# Side-chain swaps in a nanobody against a DUF4367 protein

The starting design was a 116-residue nanobody, modelled across the strands and adjoining loops of a DUF4367 domain-containing protein from Bacteroidota.

Target: MKTQLKIFALFTLLLLYSCKENSDKVSKSNDADNEFLKTLVERQIGKSNYYISLPKDYVIEETNGEDFSVYHFYPADSTKKTDFSGGFYFGNHPSQFPPDSKSCTTENKKNRILGQDSNWTVYNCDGNYSVQTIIDSKSGENWNELLHIFGNTKSNKNLNNMLLIFSTMKKN

Starting nanobody: QLQLVESGGGLVQAGGSLRLSCTASGSTLFMGWFRQGPGKEREFVAVILWEFGVTYYVDSVKGRFTISRDNAKNTLYLQMNSLKSEDTAVYYCAAKLPRQPGFSYWGKGTRVTVSS

Predicted complex (target, then binder):
Amino acid sequence: MKTQLKIFALFTLLLLYSCKENSDKVSKSNDADNEFLKTLVERQIGKSNYYISLPKDYVIEETNGEDFSVYHFYPADSTKKTDFSGGFYFGNHPSQFPPDSKSCTTENKKNRILGQDSNWTVYNCDGNYSVQTIIDSKSGENWNELLHIFGNTKSNKNLNNMLLIFSTMKKN
Amino acid sequence: QLQLVESGGGLVQAGGSLRLSCTASGSTLFMGWFRQGPGKEREFVAVILWEFGVTYYVDSVKGRFTISRDNAKNTLYLQMNSLKSEDTAVYYCAAKLPRQPGFSYWGKGTRVTVSS
Repeated sequence: MKTQLKIFALFTLLLLYSCKENSDKVSKSNDADNEFLKTLVERQIGKSNYYISLPKDYVIEETNGEDFSVYHFYPADSTKKTDFSGGFYFGNHPSQFPPDSKSCTTENKKNRILGQDSNWTVYNCDGNYSVQTIIDSKSGENWNELLHIFGNTKSNKNLNNMLLIFSTMKKN
Repeated sequence: QLQLVESGGGLVQAGGSLRLSCTASGSTLFMGWFRQGPGKEREFVAVILWEFGVTYYVDSVKGRFTISRDNAKNTLYLQMNSLKSEDTAVYYCAAKLPRQPGFSYWGKGTRVTVSS
């Protein structure tokens, strides 16, 4: 049973079990998640062939280095409360950040991005959440093989909403 | 107008260390260090995305240089260890503001000389 066939069968059972239980829980959270997703507008990330869905009152600002590109998203109106902000680094040398203080708690969350599983590091620093992950960019190029994705928010609801935003990323 | 004031340059022997500082008069999107060596073009050294503390380095300084910030003092640092003669340059603090193209604000520079 520890053979490849047993591992595949167990994974299949976990998917079916997760799908069944998730069907009941996902029916409630899917309604809220789907309503949030409907508020988003697909945007090209700079001049790249990557796209992400964001609220219509957000902008994406590009900053380029010699061997990397960073895109930062935030509300267009700097006078409004910021629900969340974040960014995308394309390159080969991402630098993960530590938590802001020793009192922060750390947890991991999973999401799917560009058709791949991603593990998110989540810091909670007294209700200030920061998240990050590093994944394969799927660029097919040598200089930008990695994608470092990060975000900040001040509520668990907006943490979930940011993870939904990041899950909309696609490459055309 | 955003103002950037650098300090910490000097003369040091190869293998030594220096710490550069740059105080900003206001908020920024990116801050970083660039350098211009004798007869060379200005080159990127290290930058930090201020809000997140995410850092990026040119390959030649990775493992030797550390960029950091103190939010309370609006101050950027560059810790330079294991210095080489190739690190001899004028080091410039630079900043990019949101919604403005590129790094548009620059300090006057601080000279670093690494002797063998």

Numbering is sequential along each chain, with no antibody scheme, and residues are the nanobody's unless marked as the target's. All structures and effects on binding were computed, not measured.

Phe52 lay against target His72, Ser85, Gly86 and Phe150 through Asn152, while Tyr56 met target Phe68, Val70 and Tyr89. Lys96 formed a salt bridge with target Glu61, and Arg99 rested on target Tyr74. Each trial began from the best design so far, called the parent.

## Trial 1: P98R

Predicted affinity rose with P98R. Pro98 had only grazed target Glu61 and Tyr74, whereas Arg98 lay against the tyrosine. Its length and positive charge may suit an aromatic ring with an acid nearby, although no new salt bridge appeared. The swap was carried forward.

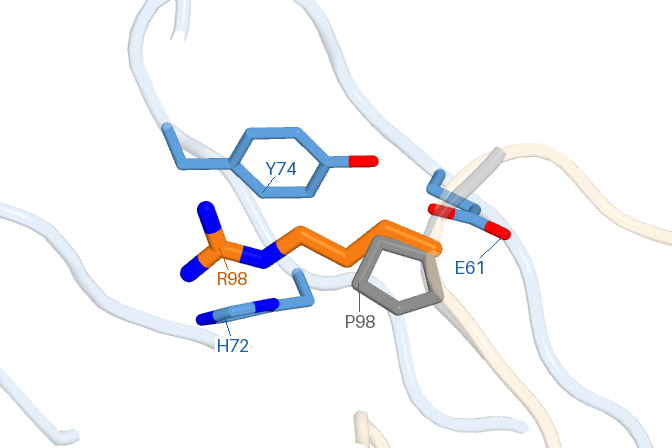
P98R beside target Glu61, His72 and Tyr74, with the old side chain gray, the new orange and the target's residues blue. Throughout, dashed lines are the polar contacts of just the one model drawn; the text counts only contacts that most of the models share.

## Trial 2: R98Q+Q100Y

With R98Q+Q100Y, the modelled interface deteriorated. Gln98 still met target Tyr74, and Tyr100 stayed as peripheral to target Glu61 as Gln100 had been. Despite gains elsewhere, hydrogen bonds from Glu51 to target His72 and Thr55 to target Ser95 disappeared. Neither swap could be blamed alone.

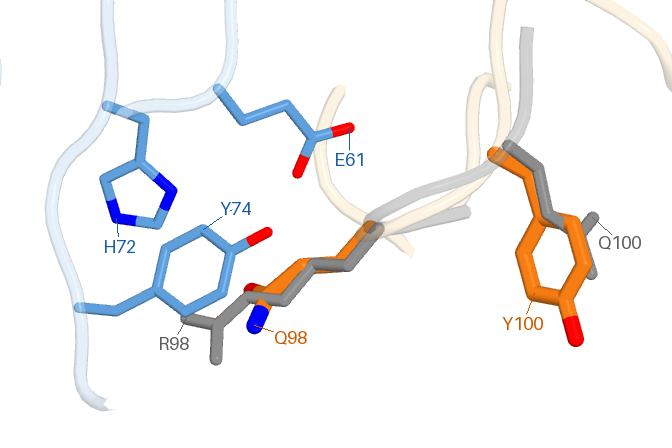
R98Q+Q100Y near target Glu61, His72 and Tyr74.

## Trial 3: K96F

K96F made predicted affinity fall sharply. Phe96 preserved contact with target Thr63 but could not form the salt bridge to target Glu61, and Arg99 lost its backbone hydrogen bond to that glutamate. Nonpolar bulk appeared a poor substitute for the charge pair.

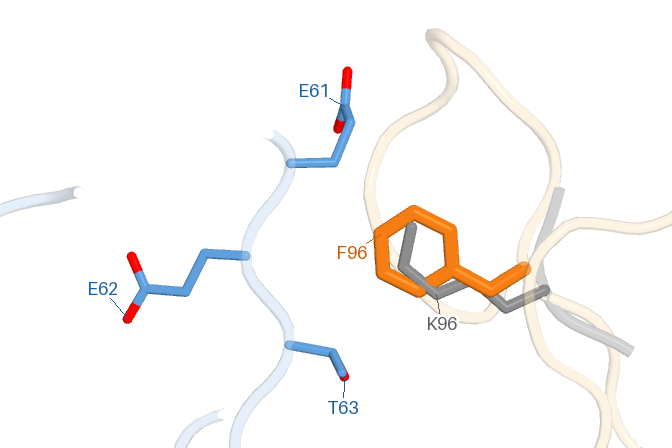
K96F with target Glu61, Glu62 and Thr63.

## Trial 4: L29F+R98P

By the model, L29F+R98P was less likely to bind. Phe29 kept leucine's contact with target His72 and also reached target Tyr74, from which Pro98 largely withdrew. Glu51 and Thr55 lost their hydrogen bonds to target His72 and Ser95. The added ring evidently did not offset undoing the earlier gain.

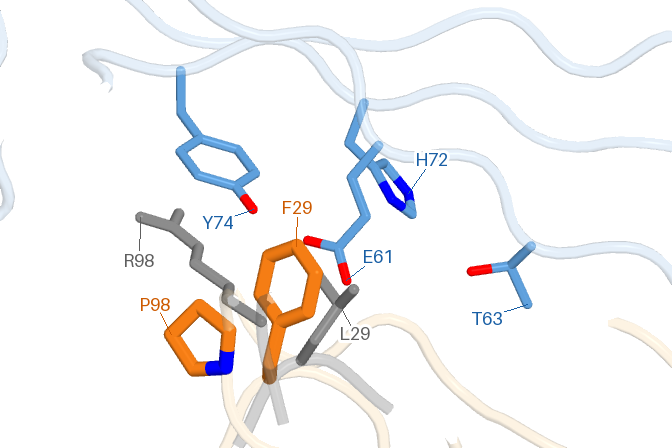
L29F+R98P among target Glu61, Thr63, His72 and Tyr74.

## Trial 5: E51R

Predicted affinity fell steeply with E51R, and the nanobody could not be placed reliably. In the parent, Glu51 hydrogen-bonded to target His72, Ser85 and Asn152. A longer, positive hydrogen-bond donor probably could not replace a carboxylate in that polar cluster.

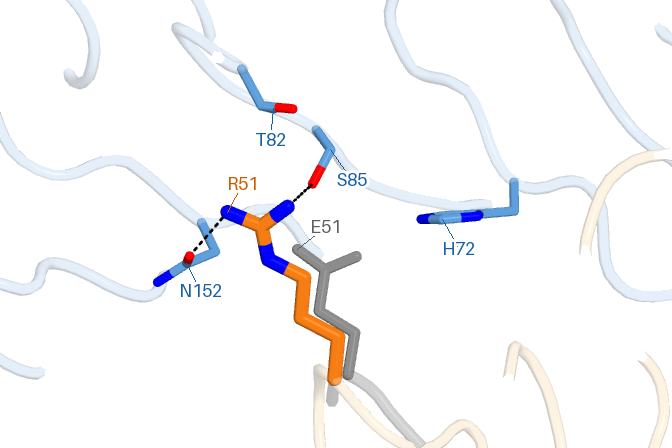
E51R with target His72, Thr82, Ser85 and Asn152.

## Trial 6: V47D+K96R

V47D+K96R was far less likely to bind, by the model, and gave no dependable pose. Val47 had skimmed target Phe68, and Lys96 had paired with target Glu61. Aspartate may have been costly near a nonpolar surface, or arginine may have held its charge in an unsuitable geometry; the trial could not separate these possibilities.

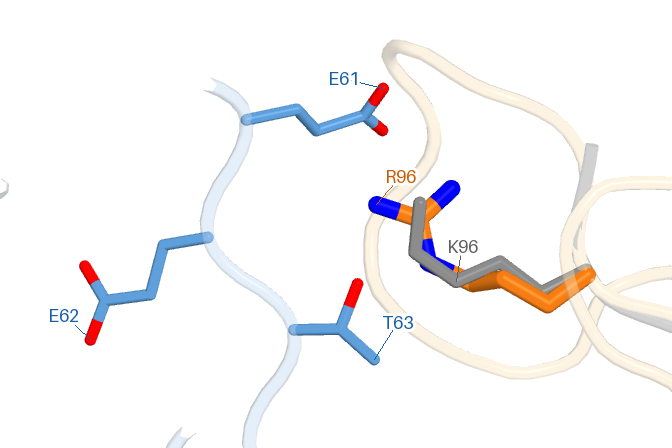
K96R, laid onto the parent's pose, near target Glu61, Glu62 and Thr63.

## Trial 7: R98L

Predicted affinity fell with R98L. Leucine touched target Tyr74 as arginine had, so reaching the ring was apparently insufficient. The loss of hydrogen bonds from Glu51 to target His72 and Thr55 to target Ser95 may have contributed, though Asp59 gained one to target His93.

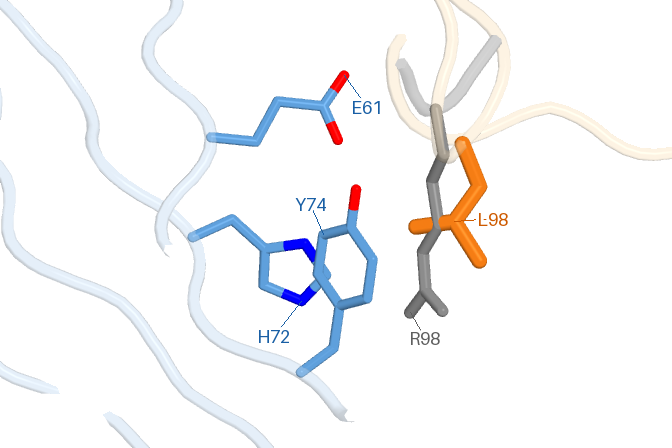
R98L beside target Glu61, His72 and Tyr74.

## Trial 8: K96Y+R99I

After K96Y+R99I, predicted affinity fell greatly and the binding arrangement became uncertain. The swaps removed both the lysine that paired with target Glu61 and the arginine that lay on target Tyr74 and hydrogen-bonded to the backbone of target Pro75 and Ala76. Either loss could have mattered.

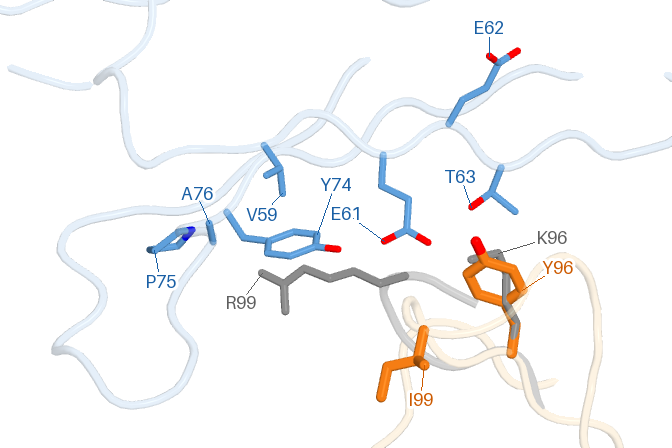
K96Y+R99I, laid onto the parent's pose, with target Glu61, Thr63, Tyr74, Pro75 and Ala76.

## Trial 9: F52Q

The modelled interface deteriorated severely with F52Q. Phe52 had covered target His72, Gly86, Phe150, Gly151 and Asn152, but Gln52 engaged only the asparagine, adding a hydrogen bond. Glycines leave a strand's surface open to a flat ring, and the new bond probably could not repay that lost packing.

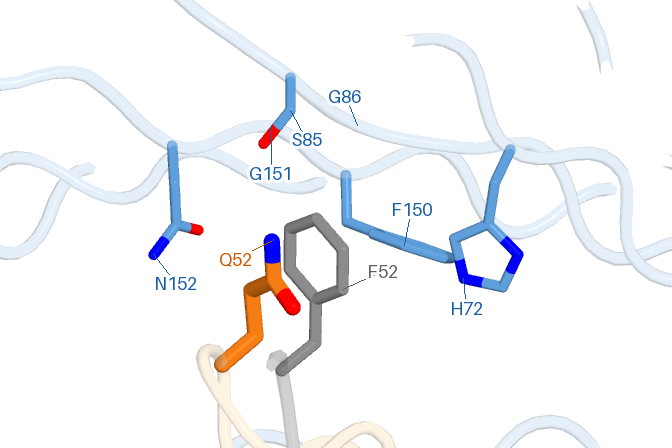
F52Q against target His72, Ser85, Gly86, Phe150, Gly151 and Asn152.

## Trial 10: R98W

R98W left the nanobody less likely to bind, by the model. Trp98 retained contact with target Tyr74, while Glu51 lost its hydrogen bond to target His72 and Asp59 gained one to target His93. As with leucine, a more hydrophobic partner for the tyrosine brought no advantage.

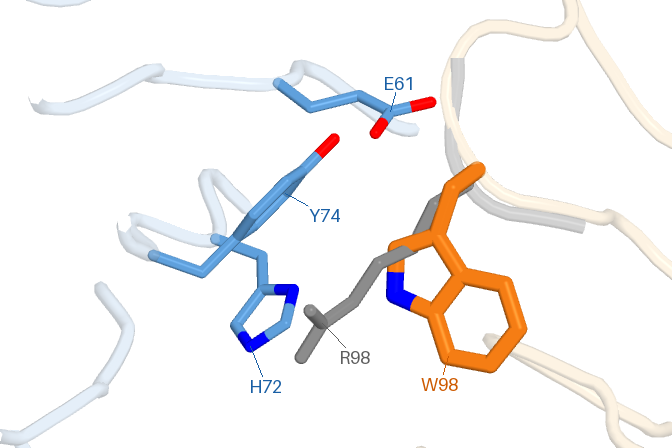
R98W near target Glu61, His72 and Tyr74.

## Trial 11: V47F+L49W

V47F+L49W brought a large fall in predicted affinity. Phe47 pressed against target Phe68 and Val70, where valine had made little contact. Trp49 kept leucine's contact with target Phe150 and added target Val70, His72 and Gly87. However, Glu51 and Phe52 both lost their hold on target His72, suggesting that the combined bulk displaced useful neighbours.

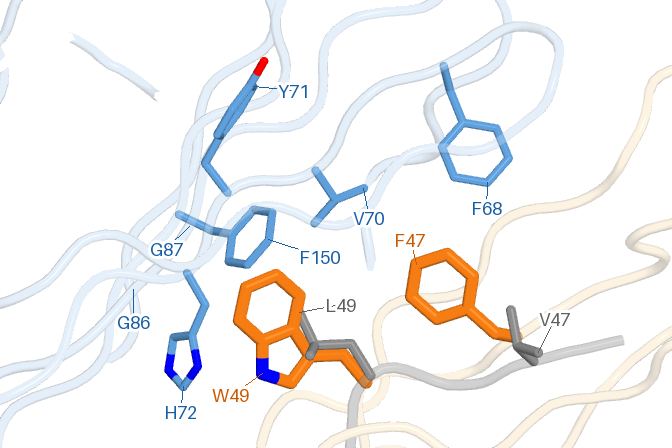
V47F+L49W among target Phe68, Val70, His72, Gly87 and Phe150.

## Trial 12: V54T+R98G

The model made V54T+R98G much less likely to bind and found no convincing placement. Threonine introduced a hydroxyl where Val54 had met target Phe97, His148 and Phe150. Glycine removed the side chain resting on target Tyr74 and may have loosened the nanobody's loop. Their separate effects remained unknown.

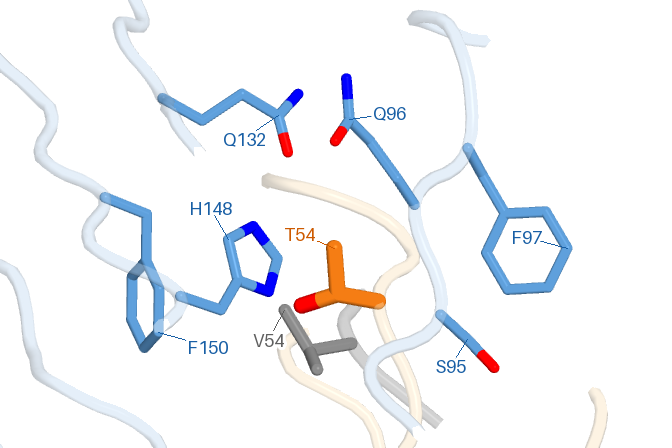
V54T, laid onto the parent's pose, near target Ser95, Phe97, His148 and Phe150.

## Trial 13: K96Q

With K96Q, the modelled interface deteriorated markedly. Gln96 hydrogen-bonded to target Thr63 and the backbone of target Glu62, but the salt bridge to target Glu61 was gone. Together with K96F, this suggested that neutral contacts, polar or not, could not replace lysine's charge pairing.

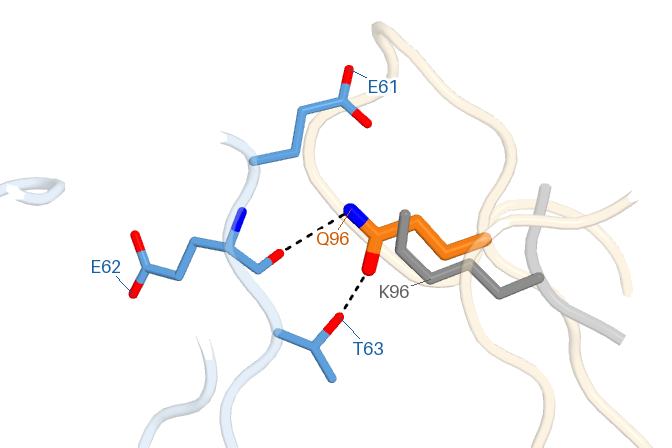
K96Q beside target Glu61, Glu62 and Thr63.

## Trial 14: V54A

The modelled interface improved with V54A, which joined Arg98 in the parent. Valine had contacted target Phe97, His148 and Phe150, whereas alanine only brushed target Ser95 and Phe97. Meanwhile, Phe52 exchanged contact with target His72 for target Phe97. The smaller side chain may have let that ring settle more favorably.

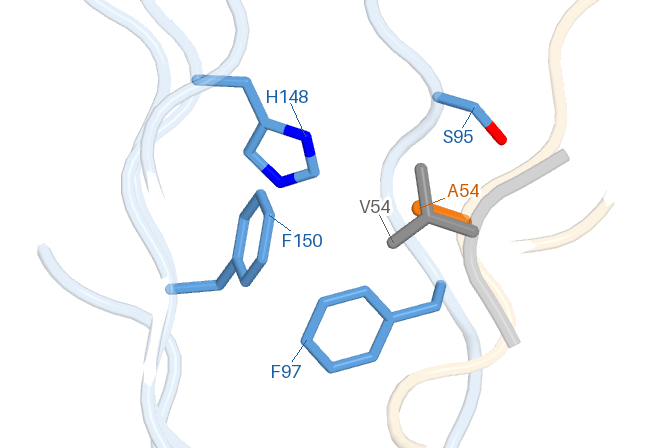
V54A with target Ser95, Phe97, His148 and Phe150.

## Trial 15: L29S+F30W

Predicted affinity rose with L29S+F30W, and both swaps were kept. Ser29 largely gave up leucine's contact with target His72. Trp30 lay against target Thr63 and Val70 as phenylalanine had, adding a hydrogen bond to the threonine, which an indole NH permits. Lys62 also gained a salt bridge to target Asp67, though some other contacts lapsed. The gain belonged to the pair, since neither swap was tried alone.

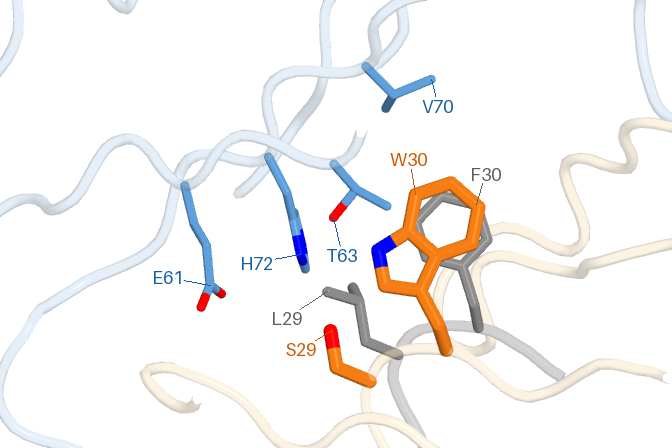
L29S+F30W near target Glu61, Thr63, Val70 and His72.

## Trial 16: R98Q

R98Q left predicted affinity essentially unchanged, and the parent was retained. Gln98 kept the contact with target Tyr74, while Glu51 and Arg99 regained hydrogen bonds to target Asn152 and the backbone of target Pro75. Positive charge at position 98 thus seemed dispensable here. The decline in trial 2 might have reflected Q100Y or the different parent.

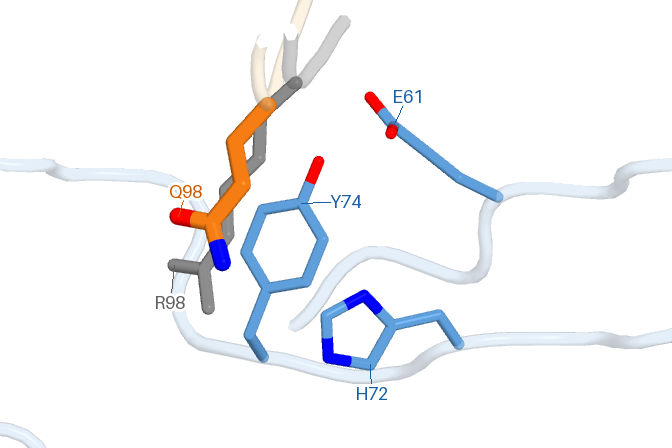
R98Q beside target Glu61, His72 and Tyr74.

## The design with L29S+F30W+V54A+P98R

The best design came from trial 15, with a confidently modelled interface and predicted affinity far above that of the start.

Final nanobody: QLQLVESGGGLVQAGGSLRLSCTASGSTSWMGWFRQGPGKEREFVAVILWEFGATYYVDSVKGRFTISRDNAKNTLYLQMNSLKSEDTAVYYCAAKLRRQPGFSYWGKGTRVTVSS

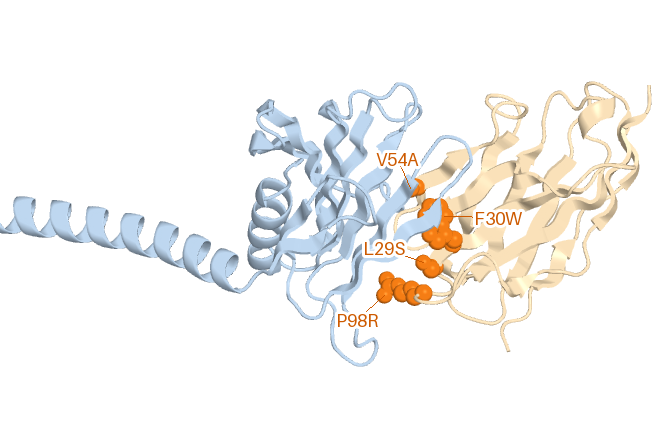
The whole final complex, with the target pale blue, the nanobody pale orange and the side chains changed by L29S+F30W+V54A+P98R as orange spheres.

The predictions favored three anchors: lysine at 96 to pair with target Glu61, glutamate at 51 to hydrogen-bond with target His72 and Ser85, and a flat aromatic ring at 52 over target Gly86, Phe150 and Gly151. Arg99 on target Tyr74, and Phe44 and Tyr56 around target Phe68, also carried the interface, though none was swapped alone.

Around these, the model preferred small alanine at 54, tryptophan at 30 together with serine at 29, and a long polar residue at 98, either arginine or, in the final background, glutamine. It disfavored neutralizing Lys96, reversing the charge of Glu51, trading the Phe52 ring for an amide, placing leucine or tryptophan at 98, and enlarging positions 47 and 49 together.